Side-chain requirements of a minibinder at an arginine-rich site

An arginine projecting from a loop was the most distinctive residue of this site on the target, a nucleotide modification associated domain-containing protein, because it met two helices of the 78-residue starting minibinder. All structures and effects on binding described here came from computational prediction, not from laboratory measurement.

Target sequence: MSDVPNVFSYKLVRDYGFAPNPFHGICTLGTCKPQIRRSAKVGDIIVGCGSTALKLEGKIIFAMRVSHKLSFQEYWEHEAFQIKRPNLHSSKSMAYGDNIYHRDGEAWIQEDSHHSFVGGGVNHENLLRDTSSDNVLIGEEFVYWGSSAVKLPDHLRHFAGEDLYPPSRNYRSTFTDDFRAEVDTWFKALADQGCRGRPASWR

Starting binder sequence: MSPREEGEAFLEKLAKIVYDPNASRQQQKVKLIWLAEEAPAGVDDRVTPLEFAFEAGEATDDMIDETMAALRAFVASQ

Computed backbone of the complex, before any changes:
């Protein structure tokens, strides 16, 4: 039996503070990556790596431990996460809020957001893909470096044939238990906490 | 699936998006962004510039054809 957390790593080619959303003291993944959002369990670690496109190859944009999984409706209704609802007429951190899906009966409502169309039209492709997993990942333990992304430690790049940095844009979660334990140890030892930089795709 | 088979499956999906005669550039952009998240190694490096051209509203038919030709050559080499 495995007692170590799963580890999910993937590359970001965009970093607007939407997915992940690191603002207001809690890191969330409420859109994008529906397979990660479906598969990750409480206790698991999510690592978002930089890309050549962001000029952050080999670097870490964020890491979080999943502390909770919520449905979209639970996320929408929970008072603590109402700050995550987008406000397109405010700061960028408010405008890139990820709390954008809720139900009216069986129908999804998509709020005006980074994932809707300009002027408030529903982006049905984003709605379909985002809501294919009714799971929001909440990370109370996290570090988000954003544009100040740090180099992945060498021992996480070269551990018994494992490399935390994904070879493609498809995510990875098929690591050995020994490597997962090493990533968990690294995460627990991080000196930085919380939001430590601005999103790399902001100008 | 083998790397070549994965690349061929990706190319089939990509062609359906970028050569859809009934799709607007905006419709192609959204679908391409999601598809690119599934790109296999080697394919991802070659599709990403086209993806960004779509996002910037700068994609042209020549860019599409050039990207598809480069991807077909890469996948065939797998």
């Amino acid at each position: 039996m495995s007692d170590v957390p799963n580890v999910f790593s993937y590359k970001l080619v965009r970093d607007y503070g939407f997915a992940p959303n690191p603002f207001h003291g809690i890191c969330t993944l409420g859109t994008c990556k529906p397979q990660i959002r479906r598969s990750a369990k409480v206790g698991d670690i999510i690592v978002g790596c930089g890309s050549t496109a962001l000029k952050l190859e080999g670097k870490i944009i964020f890491a979080m431990r999943v502390s909770h999984k919520l449905s979209f409706q639970e996320y929408w209704e929970h008072e603590a996460f109402q700050i995550k609802r987008p406000n397109l007429h405010s700061s960028k951190s408010m405008a890139y809020g990820d709390n954008i899906y809720h139900r009216d009966g069986e129908a999804w409502i998509q709020e005006d957001s980074h994932h809707s169309f300009v002027g408030g039209g529903v982006n049905h492709e984003n709605l379909l893909r985002d809501t294919s997993s009714d799971n929001v990942l909440i990370g109370e333990e996290f570090v988000y470096w954003g544009s100040s992304a740090v180099k992945l430690p060498d021992h996480l790049r070269h551990f018994a044939g494992e490399d935390l940095y994904p070879p493609s844009r498809n995510y990875r979660s098929t690591f050995t238990d020994d490597f997962r334990a090493e990533v968990d140890t690294w995460f627990k030892a991080l000196a930085d906490q919380g939001c430590r930089g601005r999103p790399a795709s902001w100008r | 699936m083998s790397p070549r088979e994965e690349g061929e499956a990706f190319l089939e999906k990509l062609a359906k998006i970028v050569y859809d005669p009934n799709a607007s550039r905006q419709q192609q952009k959204v679908k391409l962004i999601w598809l690119a998240e599934e790109a296999p190694a080697g394919v991802d490096d070659r599709v990403t510039p086209l993806e960004f051209a779509f996002e910037a509203g700068e994609a042209t038919d020549d860019m599409i054809d050039e990207t598809m030709a480069a991807l077909r050559a890469f996948v065939a080499s797998q």

This arginine, target Arg169, faced acidic side chains on binder helices 2 and 3, as did target Arg14 and Lys33. Each step introduced one or more mutations into the best design so far, termed the template.

1. I33Q replaced a helix 2 isoleucine that lay against target Arg14. The prediction was a gain in affinity, and the variant became the template. Gln33 kept that contact, and the backbone of binder Ala39 gained a hydrogen bond to target Ser168. A longer, unbranched side chain may have fitted more easily beside the arginine.

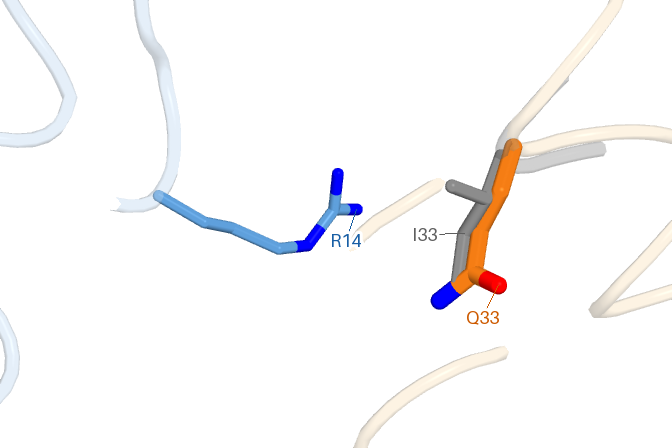
I33Q beside target Arg14, with the old side chain in gray, the new one in orange and the target in blue. Only one of the repeated predictions is pictured each time, with dashes for its possible hydrogen bonds; a bond that most other predictions lack is treated as absent in the text.

2. W34D+D44E altered both interface helices. Binder Trp34 had rested against target Cys32, Pro34, Arg129 and Asp130 and hydrogen-bonded to Asn126; binder Asp44 had touched target Ser168 and Arg169, bonding to the latter's backbone. Predicted binding was far worse than that of the template. The binder could not be placed reliably; loss of the large aromatic ring was a plausible cause, although this step did not separate the mutations.

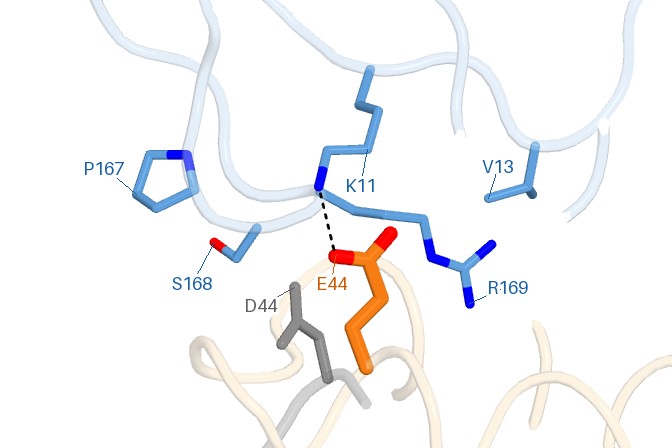
D44E with target Lys11, Val13, Pro167, Ser168 and Arg169.

3. W34Y+E37D exchanged the same tryptophan for tyrosine and shortened binder Glu37, which formed salt bridges from helix 2 to target Lys33 and Arg169. Modelled in complex, the variant appeared a much weaker binder. Tyr34 retained only target Asn126 and Arg129, while Asp37 kept the Arg169 bridge, lost Lys33 and made a backbone hydrogen bond to target Asn170. Either set of lost contacts could have contributed.

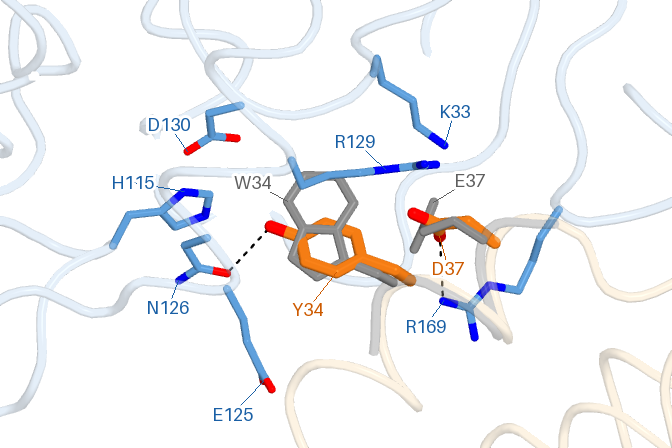
W34Y+E37D with target residues including Lys33, Asn126, Arg129 and Arg169.

4. K31N replaced a helix 2 lysine lying against target Glu125. The modelled variant seemed to bind more strongly than the template and was carried forward. Asn31 hydrogen-bonded to target Arg129, suggesting that a neutral amide suited the vicinity of this arginine better than another positive charge.

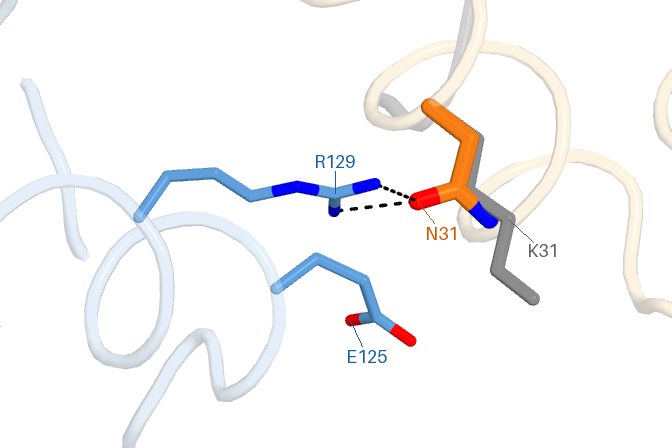
K31N with target Glu125 and Arg129.

5. A36I enlarged a helix 2 alanine that only grazed target Arg169. In predicted binding, it fell far short of the template. Ile36 made no closer contact, and the binder shifted. Its Gln26, Ala41 and Asp44 gained contacts with target Glu125, Pro167 and Lys11, respectively, but Gln26, Asn31 and Gln33 lost target Phe117, Arg129 and Arg14. The branched side chain was perhaps too bulky for the original arrangement.

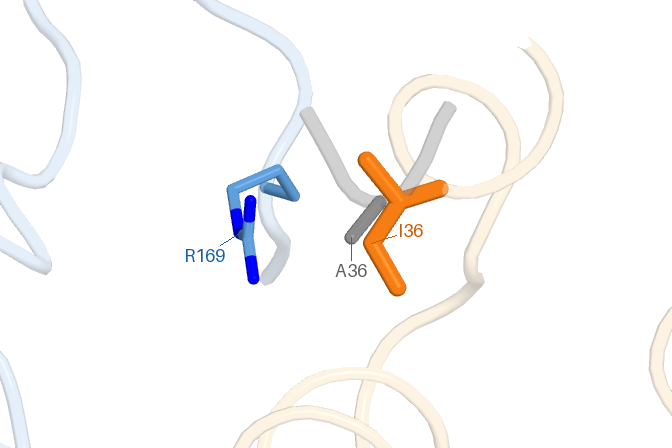
A36I beside target Arg169.

6. Q26E+Q33I changed two helix 2 glutamines that rested on target Phe117 and Arg14, respectively. The pair was predicted to leave complex formation essentially unaffected and was not adopted. Both contacts persisted. Because Q33I reversed step 1, Glu26 may have offset a loss, but the contacts offered no explanation.

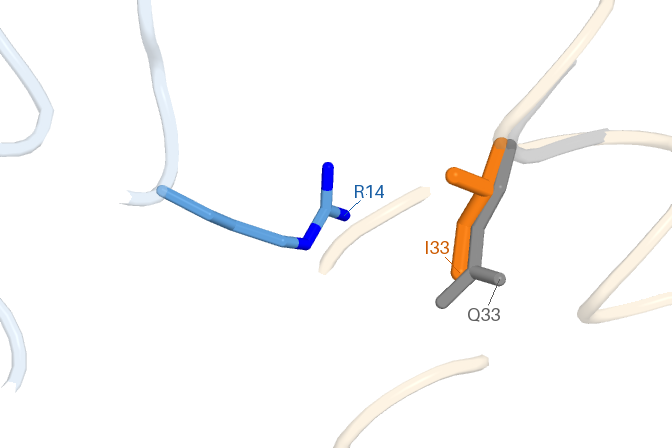
Q33I beside target Arg14.

7. W34D alone removed the binder's indole ring from target Cys32, Pro34, Asn126, Arg129 and Asp130. The computed result was a large loss in affinity. Asp34 formed a salt bridge with target Arg129, and binder Ala41, Asp44 and Asp45 gained contacts, but helix 2 lost the same links to target Phe117, Arg129 and Arg14 as in step 5. A charge pair apparently could not replace the ring's broad packing.

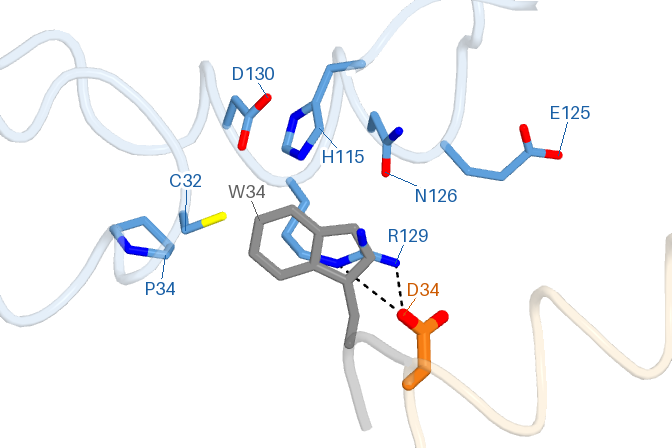
W34D with target residues including Cys32, Pro34, Asn126, Arg129 and Asp130.

8. E51Q neutralised a helix 3 glutamate that bridged target Arg14 and Arg169. Binding was predicted to be far poorer than that of the template. Gln51 held only a hydrogen bond to Arg169. Binder Gln33 and Asp44 also lost their packing against these arginines, although contacts appeared with target Pro167 and Lys11. Since the side chain barely changed in size, the missing charge was probably responsible.

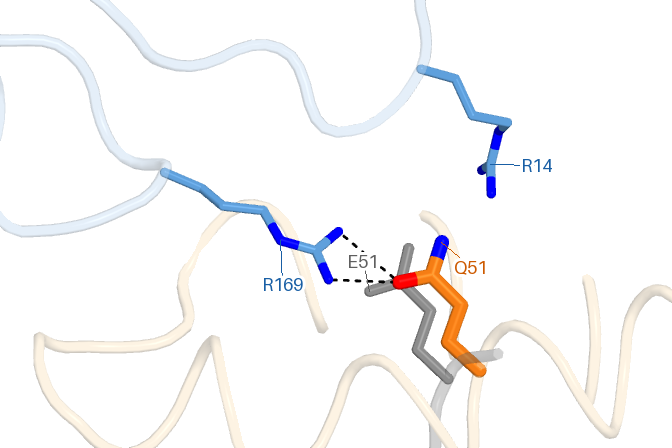
E51Q with target Arg14 and Arg169.

9. V30Q+W34D combined the mutation of step 7 with replacement of a helix 2 valine touching target Glu125. In the modelled complex, this variant appeared a far weaker binder. Gln30 preserved the valine's contact, while Asp34 paired with target Arg129 but lay near the like-charged Glu125. The other changes repeated those of step 7, suggesting that losing the tryptophan sufficed to explain the result.

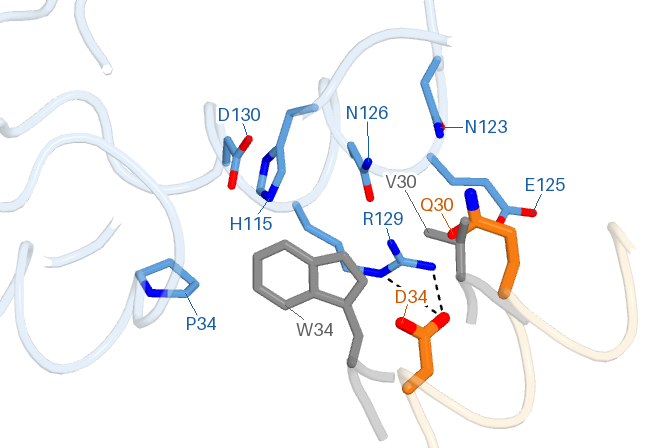
V30Q+W34D with target residues including Pro34, Glu125, Asn126 and Arg129.

10. Q26I substituted the binder glutamine resting on target Phe117. The variant was predicted to bind less strongly than the template. Ile26 still met the aromatic ring, so the contacts did not explain the decline.

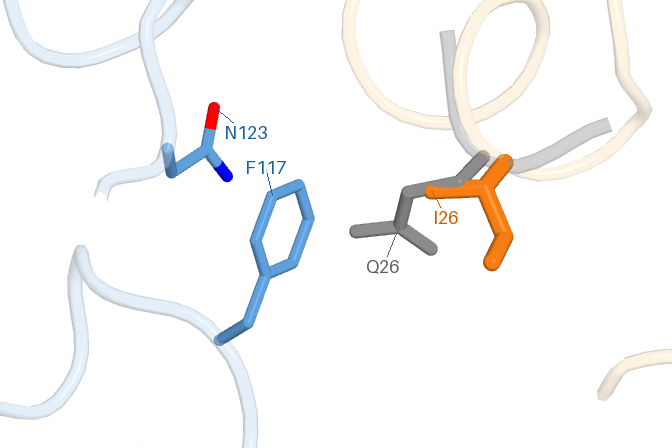
Q26I with target Phe117 and Asn123.

11. E38R reversed the charge of a helix 2 glutamate in marginal contact with target Asn170. The mutation greatly underperformed the template in computed binding. No dependable arrangement of the complex emerged. An added positive charge may have been repelled by this largely basic site.

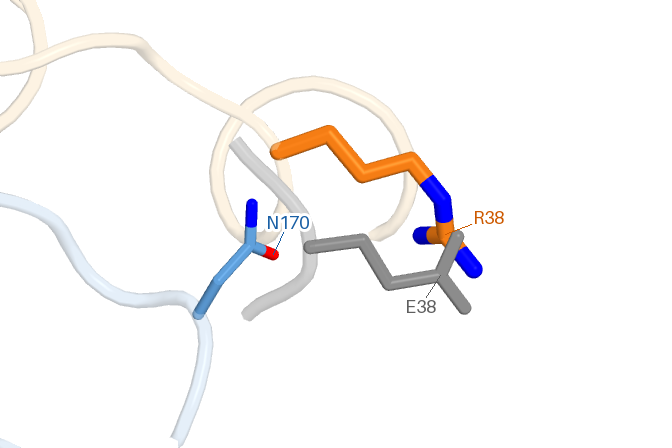
E38R beside target Asn170.

12. N31R+Q33I replaced the binder asparagine bonded to target Arg129 and the glutamine lying against target Arg14. The pair was expected to disfavour complex formation. Arg31 exchanged the hydrogen bond for a salt bridge with target Glu125, Ile33 stayed against Arg14, and binder Asp44 paired with target Lys11. Restoring a positive charge and an isoleucine plausibly undid earlier gains, though their shares were unresolved.

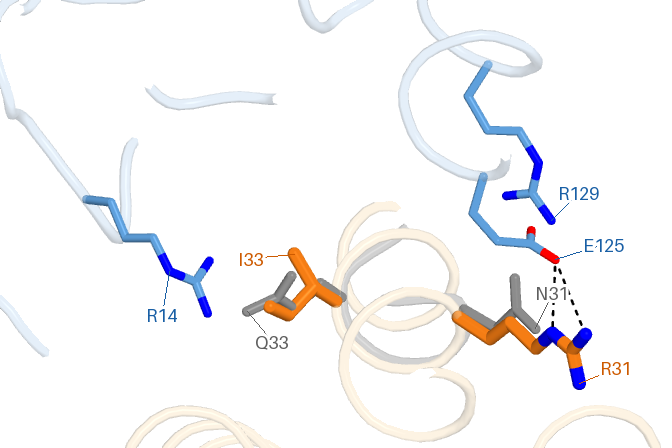
N31R+Q33I with target Arg14, Glu125 and Arg129.

13. Q27E made an acid of a helix 2 glutamine that only brushed target Glu125. The prediction indicated no real difference in affinity, and the template was retained. Glu27 lay close to that like-charged residue; any repulsion was perhaps softened by solvent or balanced by the site's positive charge.

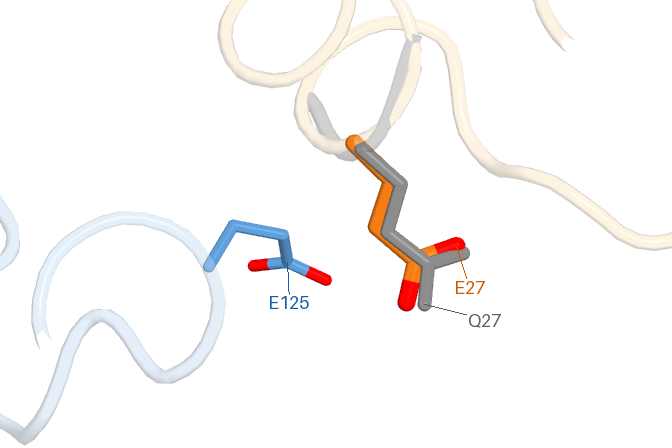
Q27E beside target Glu125.

14. E51D shortened the binder glutamate spanning target Arg14 and Arg169 while preserving its charge. Computed binding was much worse than that of the template, and the binder's position became uncertain. Together with step 8, this suggested that engaging both arginines required reach as well as charge.

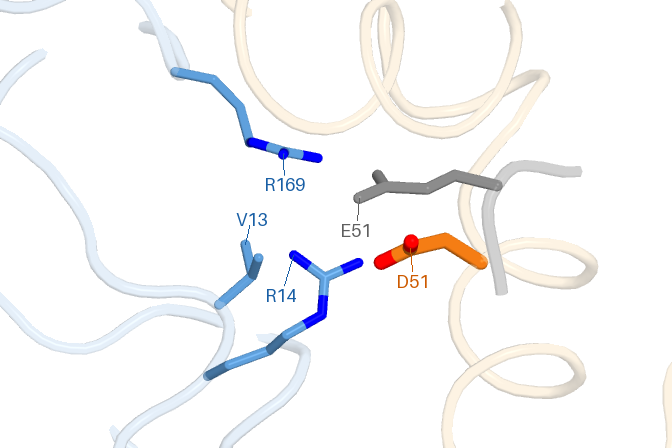
E51D, superimposed on the template's pose, with target Val13, Arg14 and Arg169.

15. E37I put a hydrophobic side chain in place of the binder glutamate paired with target Lys33 and Arg169. The modelled variant emerged as a much weaker binder. Both salt bridges disappeared, leaving Ile37 with a backbone hydrogen bond to target Asn170. Binder Trp34 also lost target Cys32 and Asp130, and binder Asp44 its bond to the Arg169 backbone. The acid had probably helped to seat the surrounding interface.

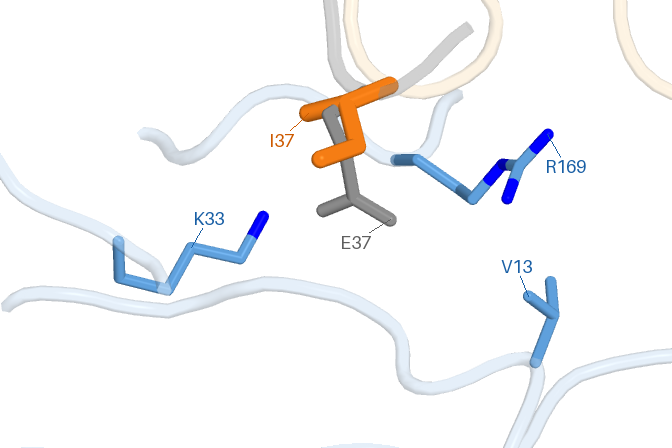
E37I with target Val13, Lys33 and Arg169.

16. Q33M+E37D replaced the binder glutamine against target Arg14 and shortened the glutamate bridging target Lys33 and Arg169. The variant was predicted to bind more strongly than the template and replaced it. Met33 lay against Arg14, Asp37 kept both salt bridges, and the backbones of binder Ala36 and Ala39 gained hydrogen bonds to target Arg169 and Asn170, respectively. The shorter acid may have drawn the backbone closer, although neither mutation was tested alone. The result also pointed to W34Y as the likelier liability in step 3.

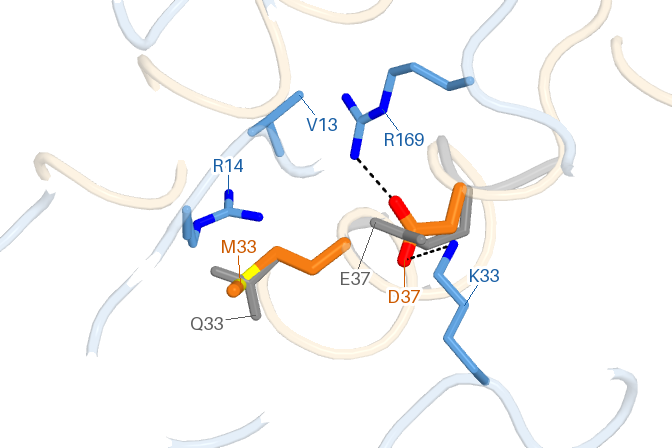
Q33M+E37D with target Val13, Arg14, Lys33 and Arg169.

The design from step 16 was the best overall. It differed from the start by K31N+I33M+E37D, was predicted to bind far better, and had a confidently modelled interface.

Final binder sequence: MSPREEGEAFLEKLAKIVYDPNASRQQQKVNLMWLADEAPAGVDDRVTPLEFAFEAGEATDDMIDETMAALRAFVASQ

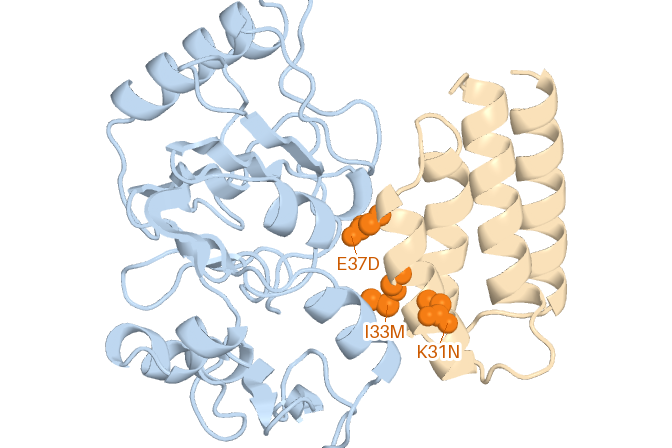
The final complex, with the target in pale blue, the binder in pale orange and side chains differing from the start as orange spheres.

Taken together, the predictions favoured a binder that combined a large aromatic anchor with well-placed acids. These were tryptophan at position 34, an acid at 37 for target Lys33 and Arg169, and glutamate specifically at 51 for target Arg14 and Arg169. Around them, the preferred residues were a neutral asparagine at 31, facing target Arg129, and a flexible, unbranched side chain at 33, with methionine alongside Asp37 faring best. Binder Asp44, Thr48 and Glu55 also engaged target Arg169 or Arg14, but their separate contributions were untested. The predictions argued against replacing Trp34, neutralising position 37 or 51, shortening Glu51, and introducing isoleucine at 26 or 36 or arginine at 38.